Designing a nanobody against an archaeal 4Fe-4S binding protein

A phenylalanine stands out at this site on the 4Fe-4S binding protein from an Archaeoglobi archaeon, alongside a second phenylalanine and a cysteine-bearing loop. The binder is a 117-residue nanobody. Both the complexes and the binding outcomes described here are computed, not measured.

Target (possibly one domain of the protein): MRIYIRFSPKIVGNPIISKVILSTGAPINILRAKIDHSGGEMLLEVPDEFSERVVSEFRKCGVEIREVRTAVEHDRERCIDCGLCISICPTSVFSFSRDFMLELDEKRCVQCGICVSSCPHGALSLVRT

Starting nanobody: EVQLVESGGGLVQTGGSLRLSCTASGSNAFLGMMGWYRQVPGTQYELVAGIAYGGVTYYEDSVKGRFTISRDNAKNTLYLQMNSLKPEDTGMYYCAGRRPGYRELSWGQGTQVTVSS

Structure prediction before any mutation:
Amino acid sequence: MRIYIRFSPKIVGNPIISKVILSTGAPINILRAKIDHSGGEMLLEVPDEFSERVVSEFRKCGVEIREVRTAVEHDRERCIDCGLCISICPTSVFSFSRDFMLELDEKRCVQCGICVSSCPHGALSLVRT
Amino acid sequence: EVQLVESGGGLVQTGGSLRLSCTASGSNAFLGMMGWYRQVPGTQYELVAGIAYGGVTYYEDSVKGRFTISRDNAKNTLYLQMNSLKPEDTGMYYCAGRRPGYRELSWGQGTQVTVSS
């Protein structure tokens, strides 16, 4: 299960991730993190068997949390098949099939948004589910 | 409608080279992805190499390092430089491309490549 967490400046200095790992035993993987003096946000991957406990422990820490199910959608009608998204994606979400159709492996997406901002025809969007 | 016309096929000895060309023409000749397919008699078409409008390439493993695909977007022309040719490369080579928004490929008529031992 993938979860998005956001935390305020008041708690950014606390060892939230390590405390949740120690209390739950969950092997939490960090897929993306952005942290500065104004707070932080993270995209995490949690084994499904630990998901309830992990979510509960994060909520106790005062963290905003939600489940993330899909990341990027492609509008075939806007796409010109230029291949830019294949070149720029750091996690190899995009490829062409043998029939020259753009394919998306959405589970590889870490929601960095580089492809959305870079597409010259606005054919890509991030979708919160 | 898009028309694709191939040229450059022929007979060559093992180890030799050929350069295939394909020109796209027609009232709506823009193609996002283009590529070369080949057919060994009695089999399905096999994608040999492909290239996106922006230059991203694909090669079948058996041709990597020997074949180079390229395109000249200003001339609507696709190329395949084939080096170190082997008898296994023998087949009918087809230029193909897809117009953005369409599911079907546009195909050329094919050009024969024959590699003698």

Numbering runs sequentially along each chain rather than following an antibody scheme. The two target phenylalanines are Phe100 and Phe96, and the loop spans Cys79 to Gly83. Each trial modifies the working design, meaning the best so far, and is compared with it. Replacements are always in the binder.

1. Methionine 33 to asparagine. This CDR1 methionine rests against the target's Phe96 and Phe100. Put simply, the replacement is predicted to make the binder stick less tightly, and it is dropped. No reliable binding geometry emerges, but a short polar amide is probably a poor partner for two aromatic rings.

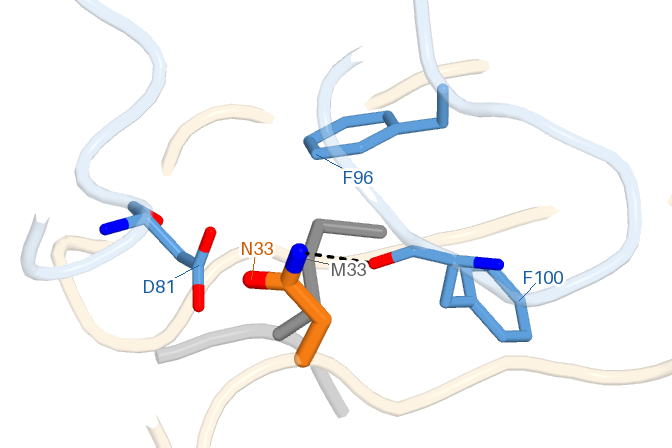
Methionine 33 to asparagine beside target Asp81, Phe96 and Phe100, with the old side chain gray, the new one orange and target residues blue. Each close-up shows one of several predicted models, with close polar atoms joined by dashes; a bond that most other predictions lack is treated as absent in the text.

2. Arginine 98 to serine and proline 100 to glycine, both in CDR3. The arginine hydrogen-bonds to the backbone of target Phe100 and lies against that residue and Met101, while the proline touches target Ile80. The change seems to help predicted binding, and this becomes the working design. Ser98 hydrogen-bonds to target Asp81 and still touches Phe100, while Gly100 only grazes the target. The binder's Met33 and Gly101 gain backbone hydrogen bonds to Asp81 and Arg76 respectively, and its Val56 reaches Ser87, though its Ala52 loses Phe96. A slimmer, more flexible CDR3 may settle closer, but neither replacement can be credited alone.

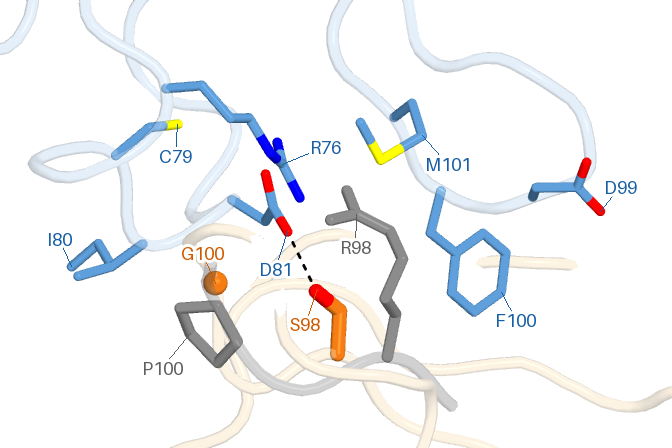
Arginine 98 to serine and proline 100 to glycine, near target Arg76, Ile80, Asp81 and Phe100.

3. Serine 98 to methionine and glycine 101 to tryptophan. The serine bonds to target Asp81, and the glycine's backbone bonds to target Arg76 and Cys79. Here's the takeaway: predicted binding deteriorates sharply, so neither is kept. The binder cannot be placed with confidence. Lost hydrogen bonding or added bulk could be responsible.

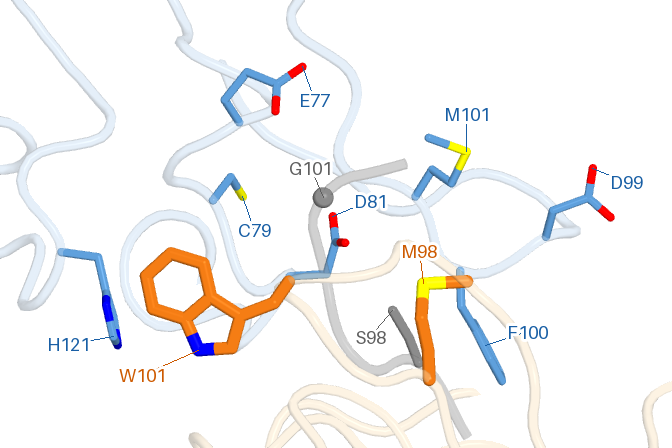
Serine 98 to methionine and glycine 101 to tryptophan, near target Glu77, Cys79, Asp81 and Phe100.

4. Glycine 54 to isoleucine. This CDR2 glycine shares a backbone hydrogen bond with target Cys82. Put simply, the modelled binder sticks more tightly, and Ile54 joins the working design. The bond survives, and the new side chain lies against target Gly83 and Leu84, probably burying hydrophobic surface that glycine leaves open.

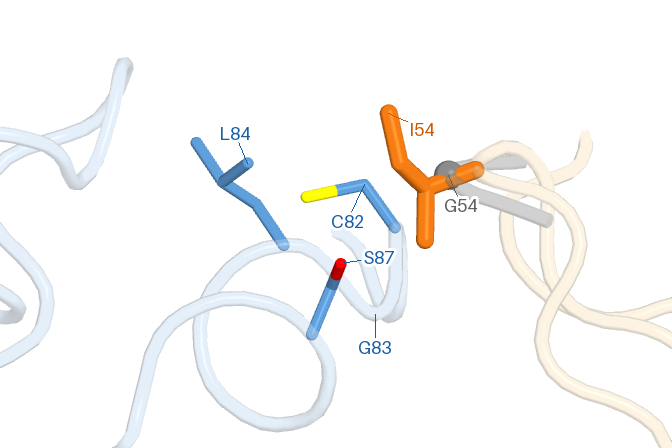
Glycine 54 to isoleucine, near target Cys82, Gly83, Leu84 and Ser87.

5. Serine 98 to lysine. The serine hydrogen-bonds to target Asp81 and touches Phe100. The change seems to hurt predicted binding badly, so serine stays. No dependable complex forms in the model, despite the acid nearby. The starting design accommodates arginine here, so long side chains may be a problem only in the reshaped CDR3.

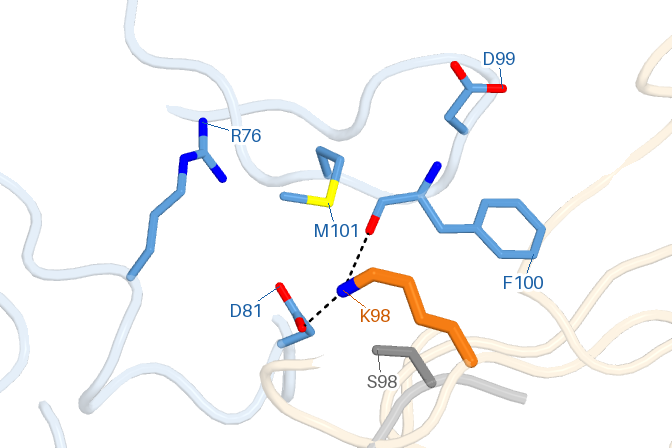
Serine 98 to lysine, near target Arg76, Asp81, Asp99 and Phe100.

6. Glycine 32 to alanine. This CDR1 glycine only brushes target Ile80, Asp81 and Cys82. The takeaway is that computed binding deteriorates greatly, and glycine is retained. The binder's placement becomes uncertain. There may be no room for even a methyl group this close to the target loop, or the backbone may need a shape that favors glycine.

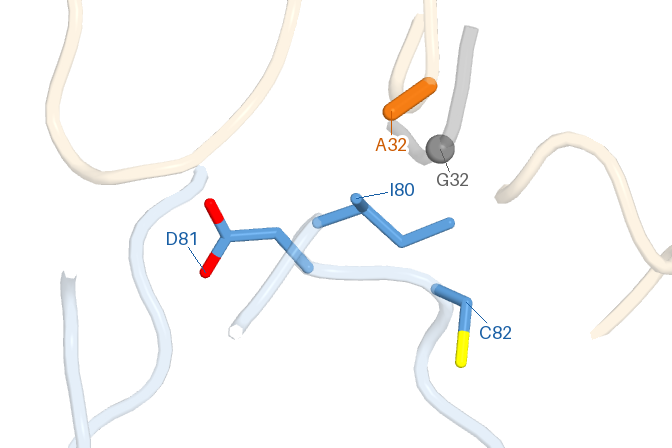
Glycine 32 to alanine, near target Ile80, Asp81 and Cys82.

7. Glycine 32 to serine and methionine 33 to isoleucine. The glycine skirts the target loop, while the methionine bonds to Asp81 through its backbone and touches both target phenylalanines. Simply put, the pair is expected to stick far less tightly and is discarded. There is no trustworthy geometry to inspect. Crowding at 32 would fit the alanine result, though branching at 33 could also contribute.

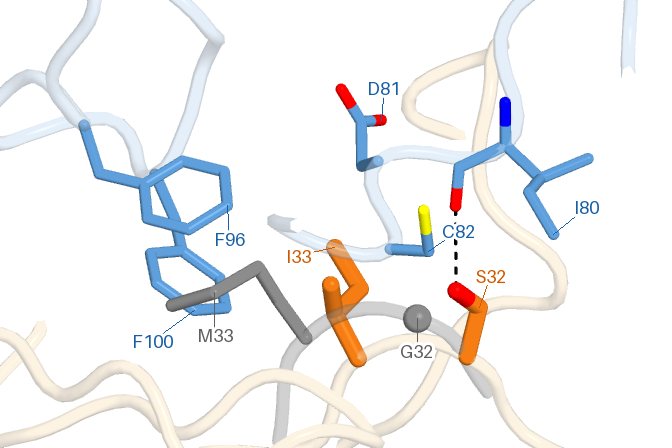
Glycine 32 to serine and methionine 33 to isoleucine, near target Asp81, Cys82, Phe96 and Phe100.

8. Methionine 33 to tryptophan and leucine 105 to valine. Both original residues touch target Phe100, and the methionine also contacts Phe96 and Asp81. The change seems to hurt a great deal in the prediction, and the working design stands. No convincing arrangement is found. Tryptophan may be too large, or valine too short for this CDR3 position.

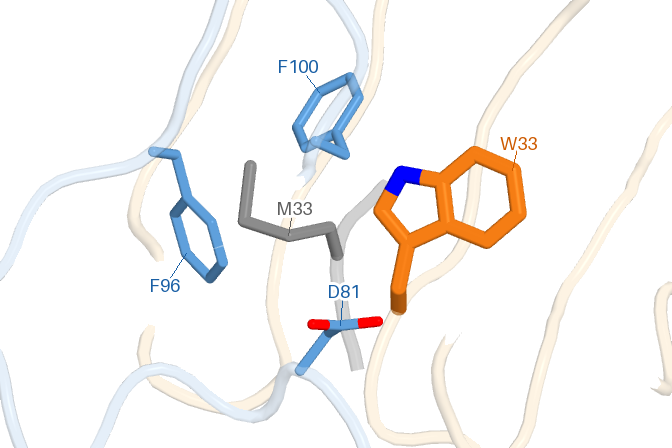
Methionine 33 to tryptophan, near target Asp81, Phe96 and Phe100.

9. Tyrosine 102 to proline. This CDR3 tyrosine lies against target Arg76 and Glu77. Here's the takeaway: modelled binding deteriorates, so tyrosine remains. Proline touches only Glu77. The binder also loses a backbone bond from Tyr53 to target Cys82, and its Ser98 leaves Phe100. Proline likely covers less surface and bends the loop differently.

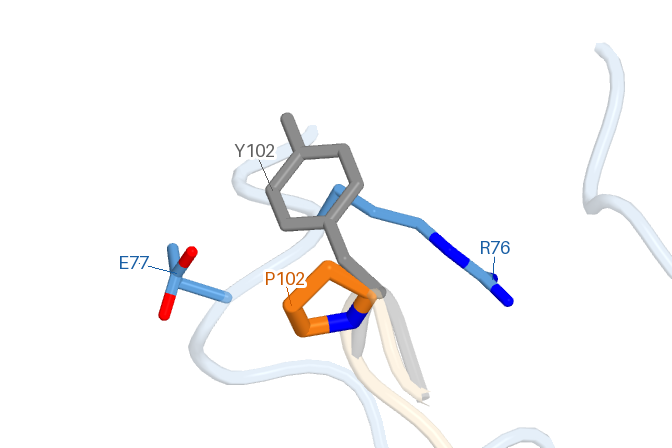
Tyrosine 102 to proline, near target Arg76 and Glu77.

10. Phenylalanine 30 to tyrosine. This CDR1 ring rests on target Ile80. Put simply, the replacement makes for tighter predicted binding and enters the working design. Tyr30 keeps the contact and hydrogen-bonds to the Ile80 backbone, while the binder's Gly100 gains a backbone bond to Asp81. The hydroxyl apparently adds a polar anchor without sacrificing packing.

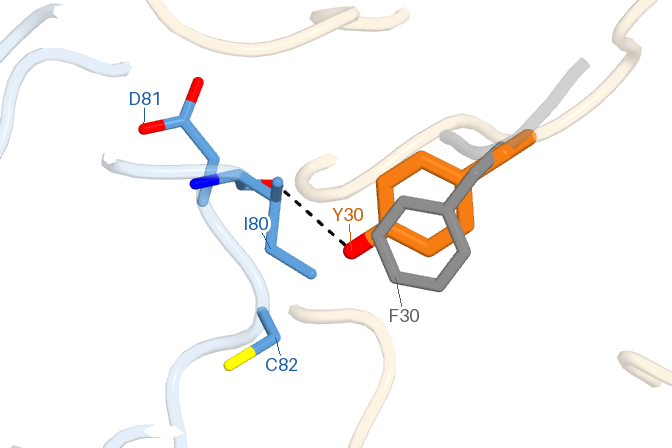
Phenylalanine 30 to tyrosine, near target Ile80, Asp81 and Cys82.

11. Methionine 33 to tryptophan, this time alone. The methionine still contacts target Asp81, Phe96 and Phe100. The change seems to hurt computed binding severely and is rejected. Again the binder finds no reliable position, so tryptophan does harm without the valine. Together with the asparagine result, this suggests a space suited to a slender, flexible hydrophobic chain.

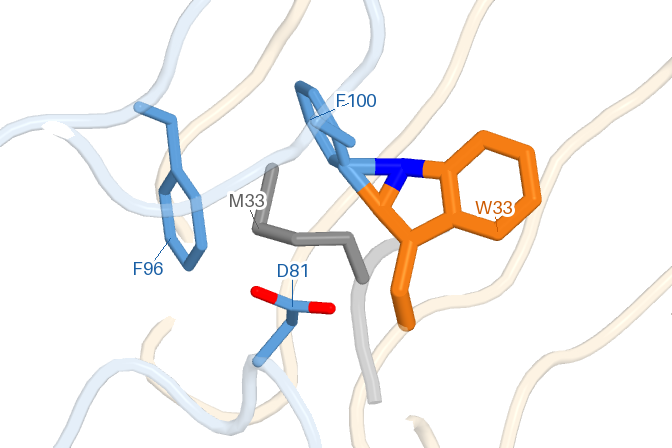
Methionine 33 to tryptophan, near target Asp81, Phe96 and Phe100.

12. Glycine 100 to serine and glycine 101 to alanine. Their backbones hydrogen-bond to the target, the first to Asp81 and the second to Arg76 and Cys79. The takeaway is a steep decline in predicted binding, so both glycines stay. The complex is too uncertain to read. Even small side chains may disturb this close approach, though the two effects cannot be separated.

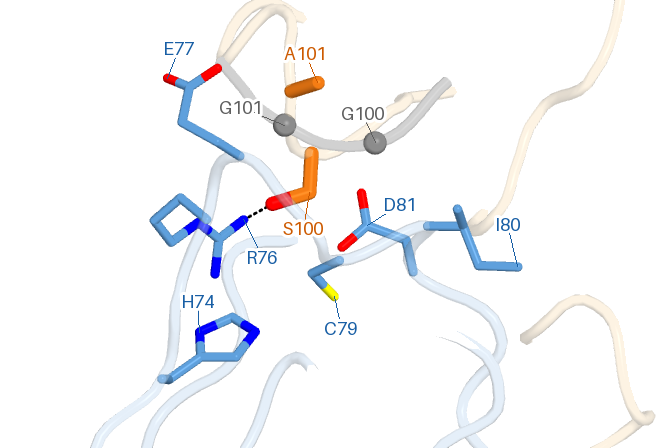
Glycine 100 to serine and glycine 101 to alanine, near target Arg76, Cys79, Ile80 and Asp81.

13. Glycine 100 to valine. The glycine's backbone bonds to target Asp81. Put simply, this binder is predicted to stick much less tightly, and it is set aside. No well-defined complex results. A branched side chain plausibly crowds the target loop or restricts the CDR3 turn.

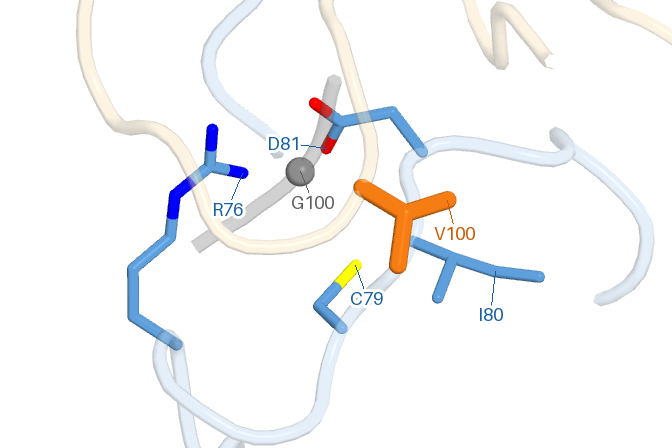
Glycine 100 to valine, laid onto the earlier design's pose, near target Arg76, Cys79, Ile80 and Asp81.

14. Tyrosine 53 to glycine. This CDR2 tyrosine lies against target Cys82 and shares a backbone hydrogen bond with it. The change seems to hurt heavily in the model, so tyrosine is kept. Gly53 hardly reaches Cys82, and the binder's Tyr30, Ile54 and Gly100 lose their bonds to Ile80, Cys82 and Asp81 respectively. The ring probably braces the surrounding interface.

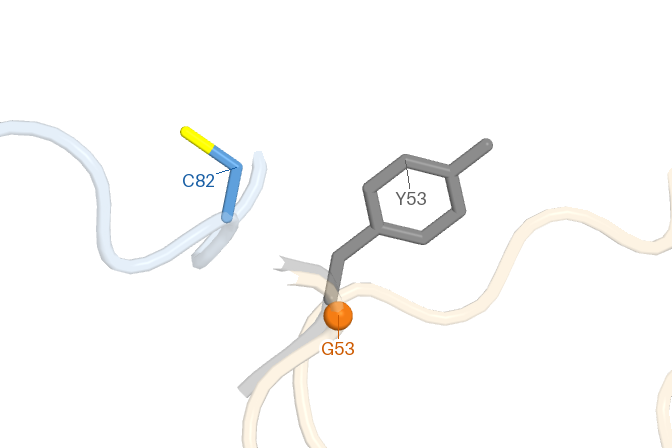
Tyrosine 53 to glycine, near target Cys82.

15. Tyrosine 58 to methionine. This CDR2 tyrosine has no consistent contact with the target. Here's the takeaway: predicted binding improves, and Met58 joins the working design. It settles against target Phe96, although the binder's Gly100 loses its bond to Asp81. A flexible chain can probably reach a surface that the rigid ring misses.

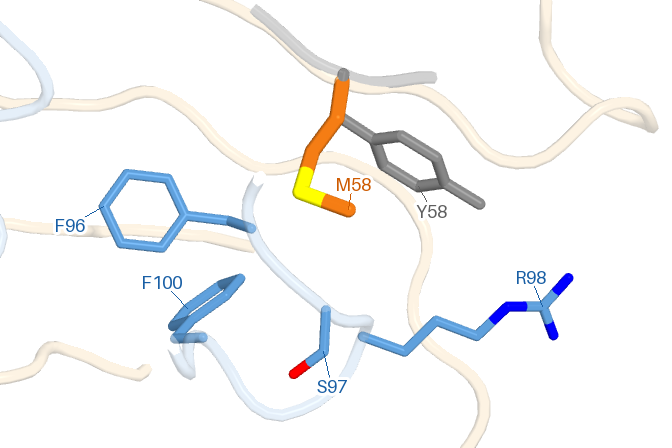
Tyrosine 58 to methionine, near target Phe96, Ser97, Arg98 and Phe100.

16. Methionine 58 to leucine and glycine 100 to histidine. The methionine touches target Phe96, while the glycine now only skims Arg76 and Cys79 through Asp81. Simply put, the computed grip is looser, and neither is adopted. Leu58 scarcely meets Phe96. His100 bonds to the target's Glu77 backbone and touches Ile80, and binder Ile54 gains packing on Cys82. However, binder Met33 loses its backbone bond to Asp81, and Gly101 loses its bonds to Arg76 and Cys79. Those losses likely outweigh the gains, and either replacement may contribute.

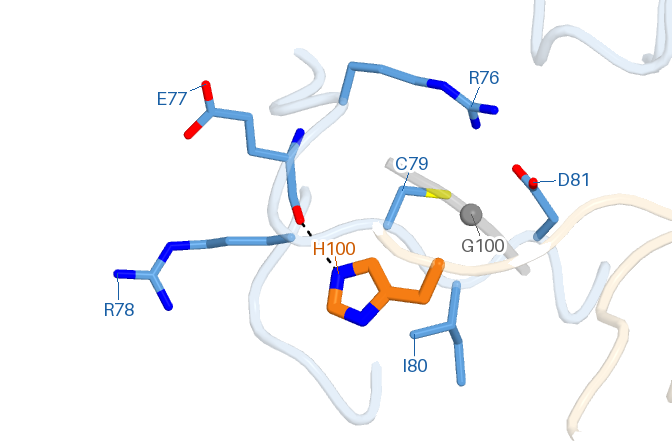
Glycine 100 to histidine, near target Arg76, Glu77, Ile80 and Asp81.

17. Glycine 100 to aspartate. The glycine makes only glancing contact with target Arg76, Cys79, Ile80 and Asp81. The change seems to hurt predicted binding greatly, so glycine stays. Asp100 just brushes Cys79 and Asp81, and binder Gly101 loses its bond to Arg76. As with valine, a side chain probably disturbs the turn, and repulsion from Asp81 may add to the cost.

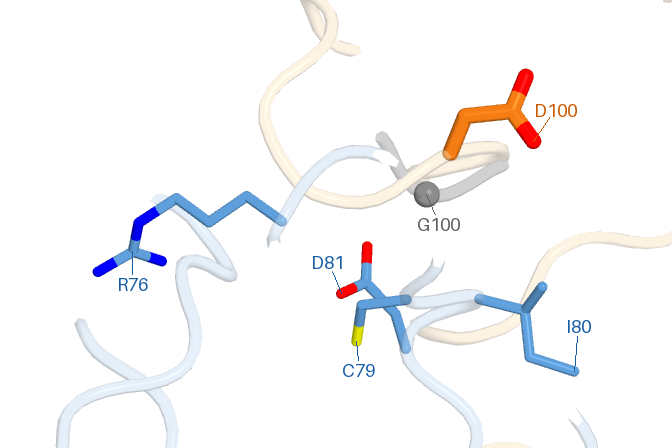
Glycine 100 to aspartate, near target Arg76, Cys79, Ile80 and Asp81.

The best design comes from trial 15 and carries Tyr30, Ile54, Met58, Ser98 and Gly100. It is predicted to bind far better than the starting nanobody, with moderate confidence in the modelled interface.

Final nanobody: EVQLVESGGGLVQTGGSLRLSCTASGSNAYLGMMGWYRQVPGTQYELVAGIAYIGVTMYEDSVKGRFTISRDNAKNTLYLQMNSLKPEDTGMYYCAGSRGGYRELSWGQGTQVTVSS

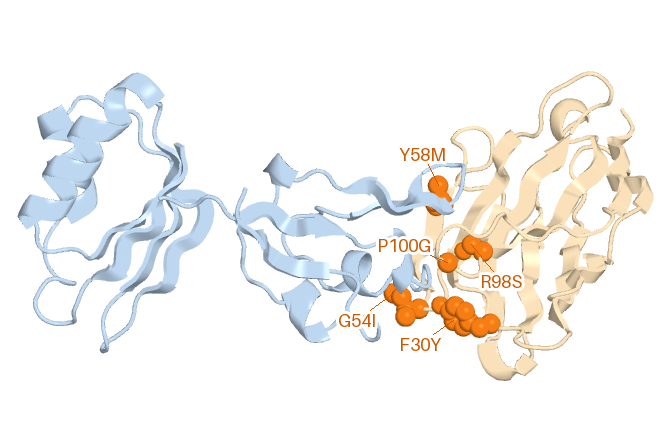
The whole final complex, with the target pale blue, the binder pale orange and side chains that differ from the start as orange spheres.

The predictions favor a binder that covers the target's two phenylalanines with nonpolar side chains. Flexible methionines suit binder positions 33 and 58, with Met33 touching both rings and Met58 touching Phe96. The binder's Tyr37, Leu47 and Leu105 surround Phe100, and its Glu60 forms a salt bridge with target Arg98, although none of these is tested alone.

Along the target's Arg76 to Gly83 stretch, the predictions favor a close approach with hydrogen bonds to the backbone. That means glycines at binder positions 32 and 100, probably at 101 too, and a small polar serine at 98 facing Asp81. Larger residues suit the flanks: tyrosines at 30, 53 and 102, against target Ile80, Cys82 and Arg76 respectively, and isoleucine at 54 against Leu84.

The models argue against adding side chains at those glycines, even where contact looks slight. They also disfavor asparagine or tryptophan at 33, lysine at 98, and giving up the rings at 53 and 102.